# Designing a minibinder for a pentapeptide repeat protein

The target is a pentapeptide repeat-containing protein from Actinomycetes, possibly a single domain of it.

Target sequence: GVDRRINDANQPGANLTGADLTDADLTGANLSHANLTGANLTTATMSGVFYDAATVWPKGFSPPPSRAAP

Starting binder sequence: SPLKEFKKAVKSSSDKDKVIVKFMRKLVEKKLKGKYGDKASKFSDEDIAEKVKKNDFEKLVESGVSDLQLIIAIEEILREIEKLIAQ

Co-folded model of the target and the binder:
């Protein structure tokens, strides 16, 4: 296939620095290795997100429990 | 939500490029005008359209990818526009 979209269902290692994720539906998202430094996660839906020790969260953010790897 | 309304507007539009450029301009103003002031208005719709095409963003929106995938692409485009503003 020639489908070169940025993402399949999983996108580990995403550069989300400074991203506006306000109200985003991140249900089931794979945030492993993602860089969320400075991101705004206000009111984002984060049910079932997956992340790991390499995920960088905004300062002061308390992530929900990570789901098991997909 | 603004992203859901945007996706609906693109889906229903006969001129998708125009809808996307308008959305991106609003995001630039929302995110960058505080930092750059009037410089955040010194780029053309053609500059935005070029970055949108470079990243295949229209096809990405139409394919129905996740909010995460769309936001990643949006942020990449915004970073490219910010470089234009900062020059």
């Amino acid at each position: 296939g020639v489908d070169r979209r940025i993402n399949d269902a999983n996108q580990p290692g995403a550069n989300l620095t400074g991203a506006d994720l306000t109200d985003a539906d991140l249900t089931g998202a794979n945030l492993s290795h993602a860089n969320l430094t400075g991101a705004n996660l206000t009111t984002a839906t984060m049910s079932g997100v997956f992340y790991d020790a390499a995920t960088v969260w905004p300062k002061g953010f308390s992530p929900p429990p990570s789901r098991a790897a997909p | 939500s603004p992203l859901k309304e945007f996706k609906k507007a693109v889906k229903s539009s006969s001129d998708k490029d125009k809808v996307i450029v308008k959305f991106m301009r609003k995001l630039v103003e929302k995110k960058l005008k505080g930092k750059y002031g009037d410089k955040a208005s010194k780029f053309s719709d053609e500059d935005i359209a070029e970055k949108v095409k470079k990243n295949d963003f229209e096809k990405l929106v139409e394919s129905g990818v996740s909010d995460l995938q769309l936001i990643i692409a949006i942020e990449e485009i915004l970073r490219e526009i910010e470089k234009l503003i900062a020059q």

Every structure and binding effect described here is a computational prediction, not a measurement.

## Variant 1

Q: Is the variant with L to I at position 68 predicted to bind better than the starting design, worse, or the same?

A: About the same. In binder helix 6, L68 packs against target L26, A29 and L31. Isoleucine keeps these contacts and adds target L16, so this hydrophobic patch seems to accept either shape. The starting sequence remains the working design.

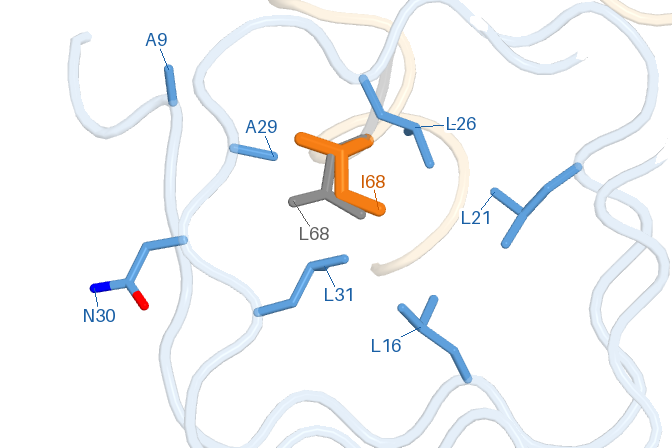
L to I at position 68 near target L16, L26, A29 and L31, with the old side chain gray, the new one orange and target residues blue. The close-ups each come from a single predicted structure, whose polar contacts are dashed; some don't hold up in repeat predictions, and the text doesn't count them.

## Variant 2

Q: After I to V at position 71, how well is this binder expected to bind?

A: Probably better than before. Both side chains rest against target L21 from helix 6, so the contacts do not explain the gain. Valine is one carbon smaller and may fit the space more comfortably. V71 joins the working design.

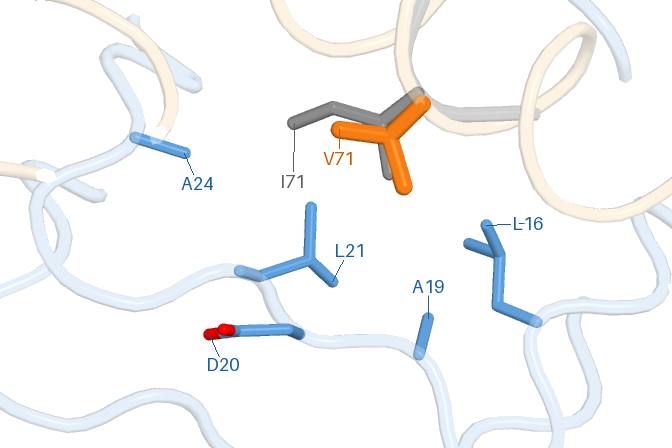
I to V at position 71, with target A19, L21 and A24.

## Variant 3

Q: Would V to I at position 71, with R to N at position 79, change predicted binding?

A: Yes, it would be weaker. I71 still meets target L21. Further along helix 6, R79 packs against target N15 and hydrogen-bonds to its backbone, whereas the shorter asparagine makes no lasting contact. Binder E76 picks up target R5. Undoing the previous gain and losing N15 could both contribute, and neither mutation is kept.

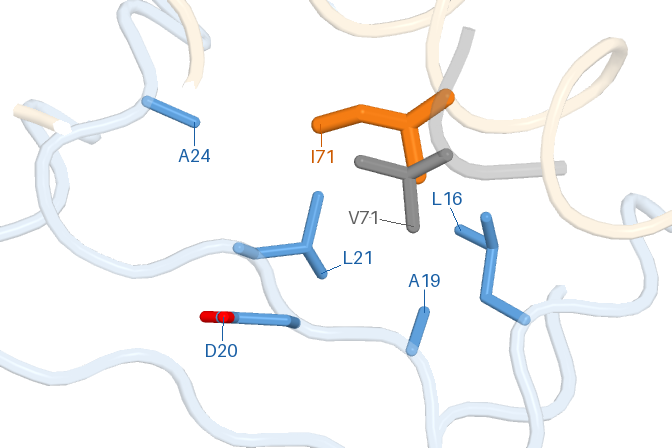
V to I at position 71, with target L16, L21 and A24.

## Variant 4

Q: Is the variant with K to I at position 51 and S to Y at position 63 predicted to be better, worse, or the same as the working design?

A: Better. Position 51 is in helix 4 and position 63 in helix 5, and neither touches the target consistently before or after. The contacts therefore offer no explanation, and this pairing cannot show which mutation matters. Both are carried forward.

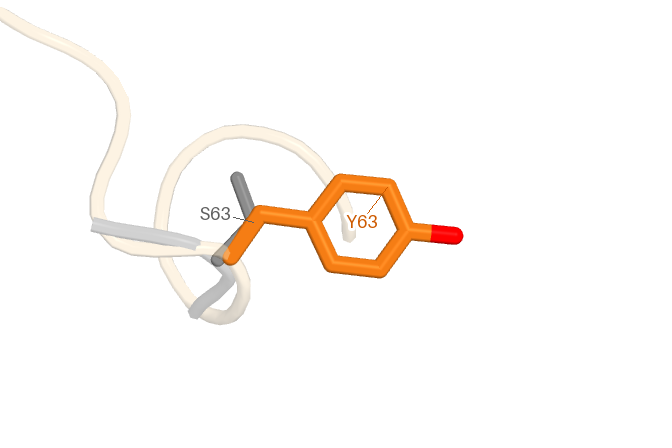
S to Y at position 63, with the old binder laid onto the new pose and no target residue close enough to draw.

## Variant 5

Q: After E to V at position 75 and E to R at position 76, how well is the binder expected to bind?

A: Probably far less well. In helix 6, E75 lies against target A19, and E76 grazes target R5. The variant has no reliably predicted pose, so its contacts are unknown. Valine may be too short for A19, or arginine may repel R5. Both mutations are dropped.

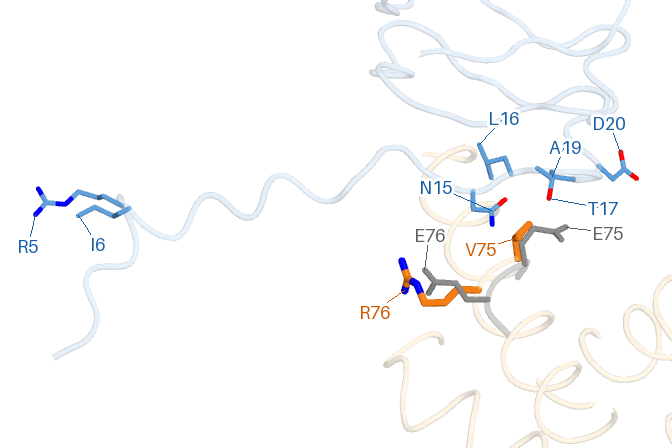
E to V at position 75 and E to R at position 76, with target R5, N15 and A19.

## Variant 6

Q: Would L to I at position 68, with V to I at position 71, alter predicted binding?

A: Yes, it would be weaker. I68 keeps leucine's contacts with target L16, L26 and L31 and adds A29, while I71 stays on target L21. Earlier, the mutation at 68 alone made little difference and valine beat isoleucine at 71, so position 71 is the likelier cause. The working design is unchanged.

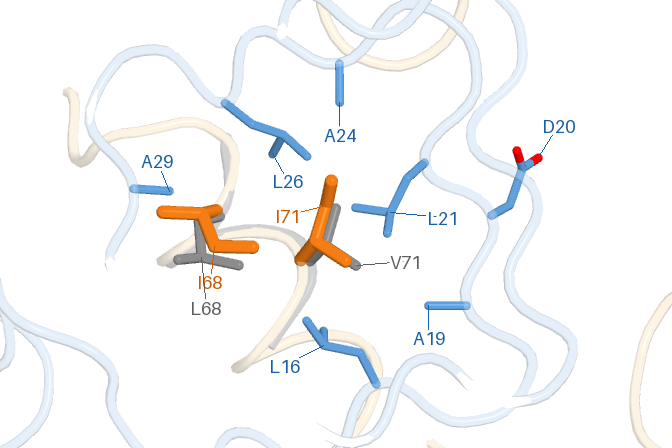
L to I at position 68 and V to I at position 71, with target L16, L21, L26 and A29.

## Variant 7

Q: With D to R at position 67 and E to M at position 75, is predicted binding better, worse, or the same?

A: Far worse. Binder D67, in helix 6, packs against target D25 and hydrogen-bonds to its backbone, while binder E75 meets target A19. No trustworthy pose emerges for the variant. Arginine might seem suited to an acidic neighbor, but it cannot accept a backbone hydrogen bond as aspartate can. Either mutation could be responsible, and neither stays.

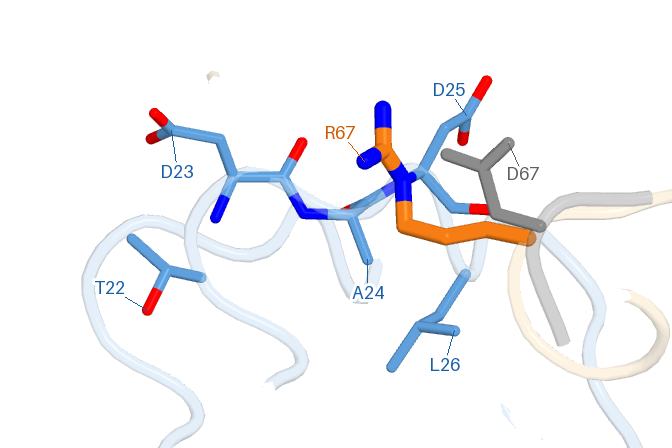
D to R at position 67, with the variant laid onto the earlier design's pose, near target D23, A24 and D25.

## Variant 8

Q: After D to N at position 67 and R to S at position 79, how well is the binder expected to bind?

A: Probably far less well. The original residues hold target D25 and N15 from widely separated points on helix 6, and without them the binder's placement is uncertain. Asparagine keeps aspartate's size but loses its charge, and serine lacks arginine's reach. Weakening both points together may be too much. The pair is discarded.

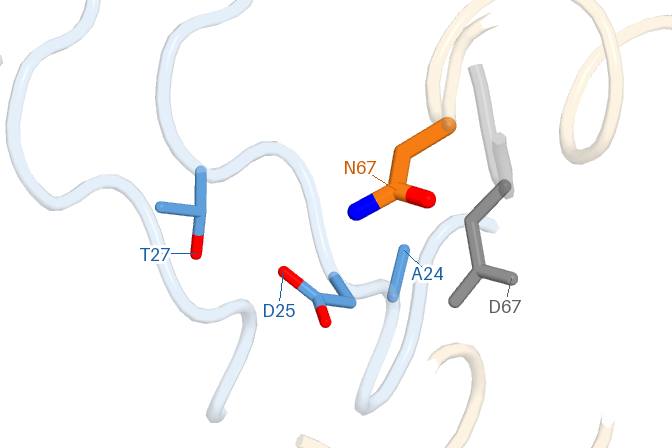
D to N at position 67, with target A24, D25 and T27.

## Variant 9

Q: Would F to T at position 57 make any difference to predicted binding?

A: Yes, it would be weaker. Neither residue makes a lasting target contact from this spot in helix 5, so the effect appears indirect. The large aromatic ring may support the binder's own fold in a way threonine cannot. F57 stays.

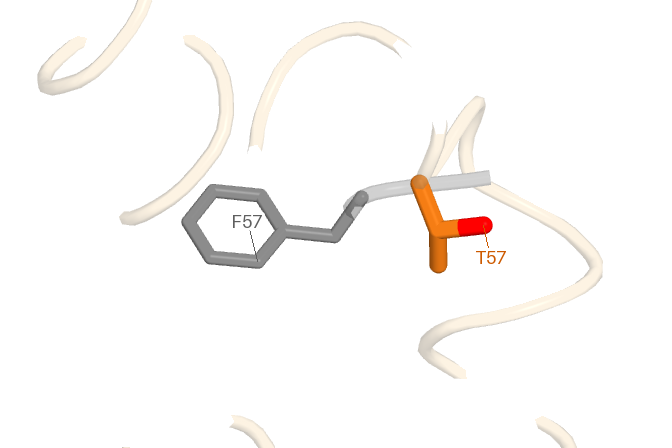
F to T at position 57, with no target residue close enough to draw.

## Variant 10

Q: Is the variant with K to R at position 7 and A to S at position 73 predicted to be better, worse, or the same?

A: Better. Position 7, in helix 1, has no steady contact either way. In helix 6, S73 brushes target R5, where alanine had no lasting contact, and binder K59 now packs against target I6. A closer fit to this short target helix may help, though neither mutation can be credited alone. Both enter the working design.

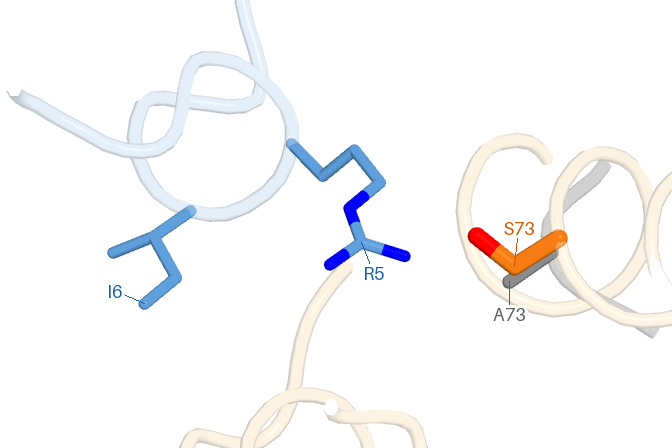
A to S at position 73, with target R5 and I6.

## Variant 11

Q: After S to Y at position 66, how well is the binder expected to bind?

A: Probably far less well. S66, in the loop before helix 6, hydrogen-bonds to target D8 through both backbone and side chain. Tyrosine holds no steady contact. Binder K30 also loses its salt bridge to target D20, and binder N55 and L60 lose target R5. The bulky ring probably disturbs a close polar fit and shifts the wider interface. S66 is retained.

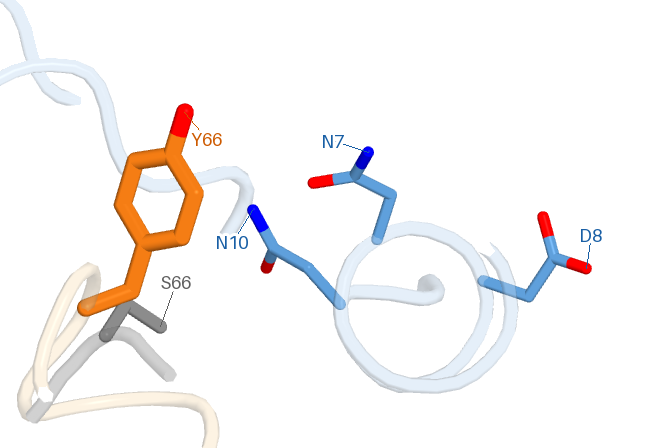
S to Y at position 66, with target N7, D8 and N10.

## Variant 12

Q: Would Y to S at position 63 change predicted binding?

A: Yes, it would be much weaker. In the current working design, Y63 packs against target I6, a contact serine does not make. Binder K59 also loses I6, and binder N55 and L60 lose target R5. This reversal isolates one mutation from variant 4 and suggests that the ring now steadies the whole patch. Y63 stays.

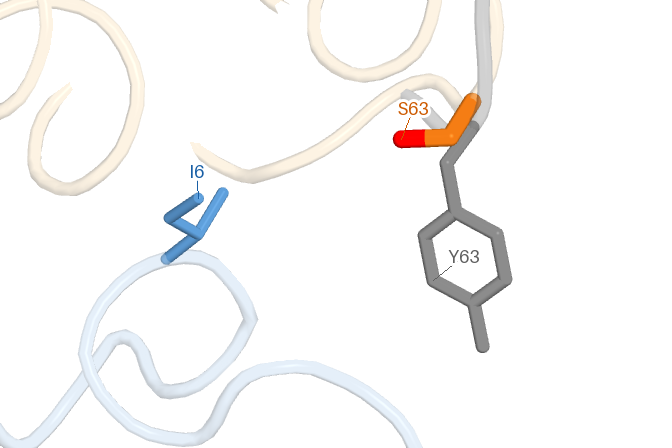
Y to S at position 63, with target I6.

## Variant 13

Q: With V to R at position 71, is predicted binding better, worse, or the same?

A: Far worse. Arginine keeps valine's contact with target L21, reaches A24 and hydrogen-bonds to the backbone of D20. Binder S73 also gains a hydrogen bond to target R5. Added contacts evidently need not help: crowding, or burying a charge beside L21, may outweigh them. V71 remains, consistent with a site that prefers a small nonpolar residue.

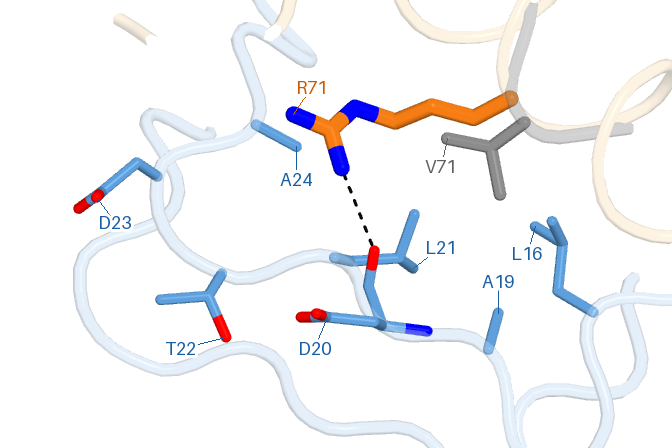
V to R at position 71, with target D20, L21 and A24.

## Variant 14

Q: After L to N at position 60, how well is the binder expected to bind?

A: Probably far less well. L60, in helix 5, packs against target R5, whose long side chain offers a nonpolar stretch. Polar asparagine loses this contact. The backbone hydrogen bond from binder N55 to R5 goes too, as does the packing of binder K59 and Y63 on target I6. Leucine seems to anchor these neighbors and is kept.

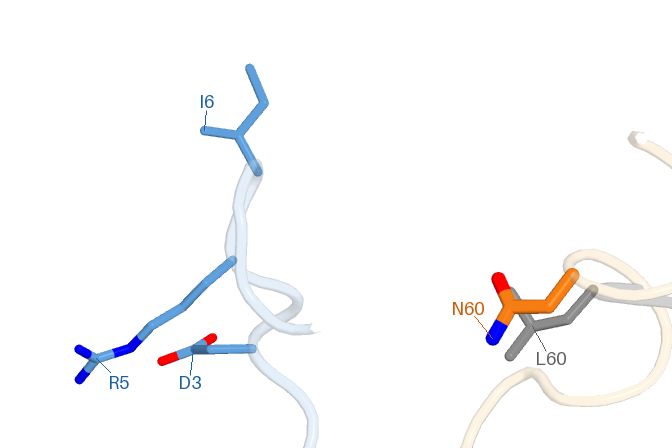
L to N at position 60, with target D3, R5 and I6.

## Variant 15

Q: Would L to F at position 60 affect predicted binding?

A: Yes, it would be weaker, though less drastically than with asparagine. Phenylalanine packs against target I6 instead of R5, while binder K59 loses I6 and binder Q69 loses R5. Nonpolar character seems to help here, but leucine's size and shape apparently matter too. L60 stays.

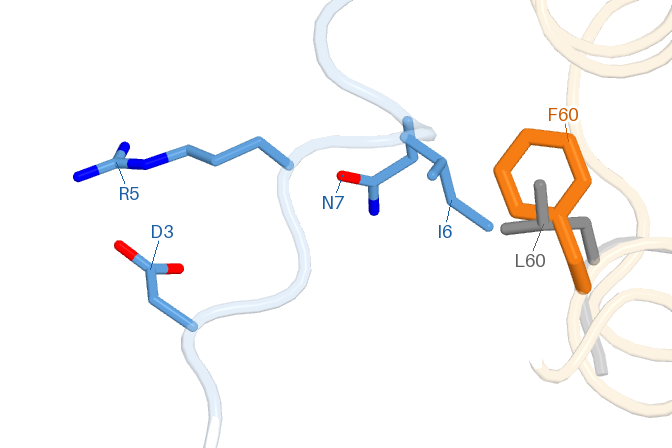
L to F at position 60, with target R5, I6 and N7.

## Variant 16

Q: Is the variant with M to F at position 24 and L to K at position 27 predicted to be better, worse, or the same?

A: About the same. Neither original residue, both in helix 2, has a steady target contact, and nor does F24. K27 forms a salt bridge with target D20, and binder S73 hydrogen-bonds to target R5. Binder K30 already pairs with D20, so another lysine may add little. Neither mutation is adopted.

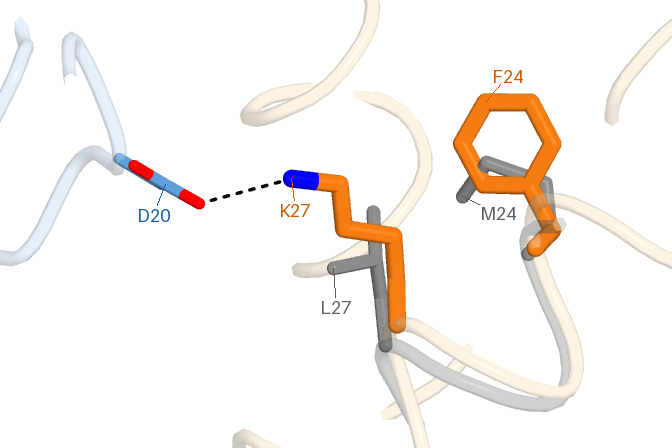
L to K at position 27 and M to F at position 24, with target D20.

## Variant 17

Q: After M to F at position 24 and E to K at position 50, how well is the binder expected to bind?

A: Probably less well. Neither position 24 nor position 50, in helix 4, holds the target before or after, so contacts do not explain the decline. The charge reversal is a suspect, but F24 is never tested alone. The working design stands.

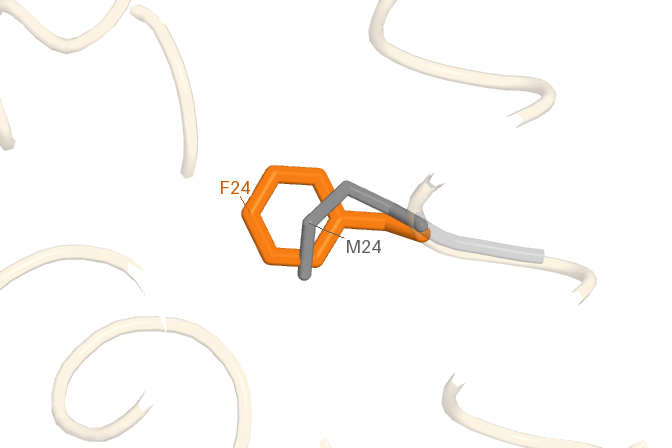
M to F at position 24, with no target residue close enough to draw.

## Variant 18

Q: Would N to L at position 55, with Q to N at position 69, change predicted binding?

A: Yes, it would be much weaker. N55, in helix 4, hydrogen-bonds through its backbone to target R5, and Q69, in helix 6, packs against R5. L55 has no lasting contact, and N69 only skims target A9 and N10. Binder K30, K31 and K59 lose target D20, G18 and I6, respectively. Releasing R5 may unsettle the whole pose, though the mutations cannot be separated. Both are dropped.

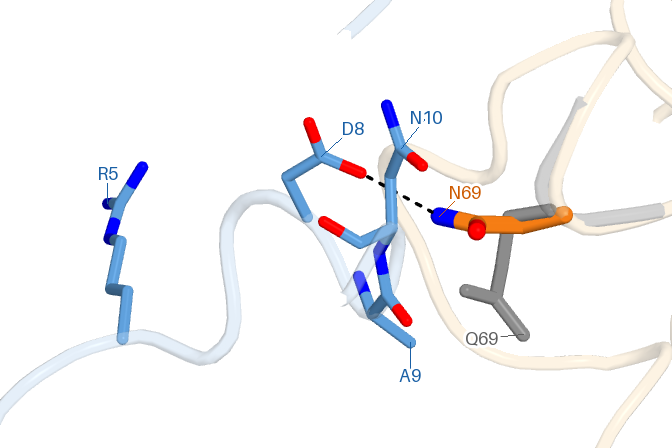
Q to N at position 69, with target R5, A9 and N10.

## The final design

The best design overall is variant 10, predicted to bind far better than the start, with a confidently modelled interface. It carries K to R at position 7, K to I at 51, S to Y at 63, I to V at 71 and A to S at 73.

Final sequence: SPLKEFRKAVKSSSDKDKVIVKFMRKLVEKKLKGKYGDKASKFSDEDIAEIVKKNDFEKLVEYGVSDLQLVISIEEILREIEKLIAQ

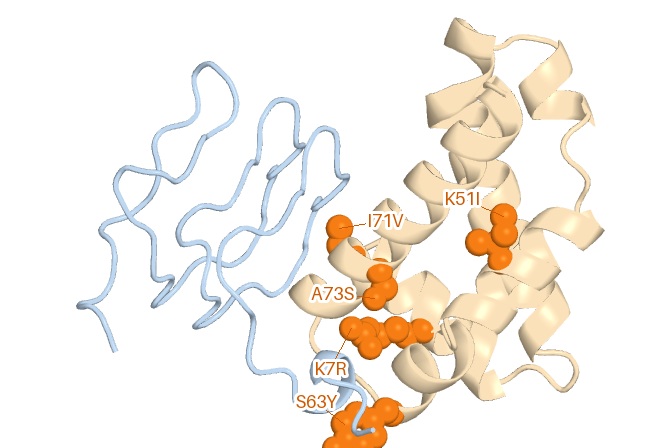
The final complex, with the target pale blue, the binder pale orange and side chains that differ from the start as orange spheres.

## What this target wants from a binder

The predictions favor compact hydrophobic side chains along binder helix 6: leucine or isoleucine at 68 against target L16, L26 and L31, and valine at 71 against L21. Binder I72, never varied, covers target A14 and L16.

Around target R5 and I6, they favor leucine at binder position 60 and tyrosine at 63, supported by N55, K59 and Q69. Next door, small polar S66 suits target D8.

Binder D67, E75 and R79 meet target D25, A19 and N15 and look worth keeping, though they are only ever changed in paired mutations. Binder K30 and K31 add a salt bridge to target D20 and a hydrogen bond to the G18 backbone.

The predictions argue against larger residues at binder position 71, tyrosine at 66, serine at 63, and asparagine or phenylalanine at 60. They also discourage replacing F57 with threonine, even though it has no steady target contact. An extra hydrogen bond or salt bridge is no guarantee of better predicted binding.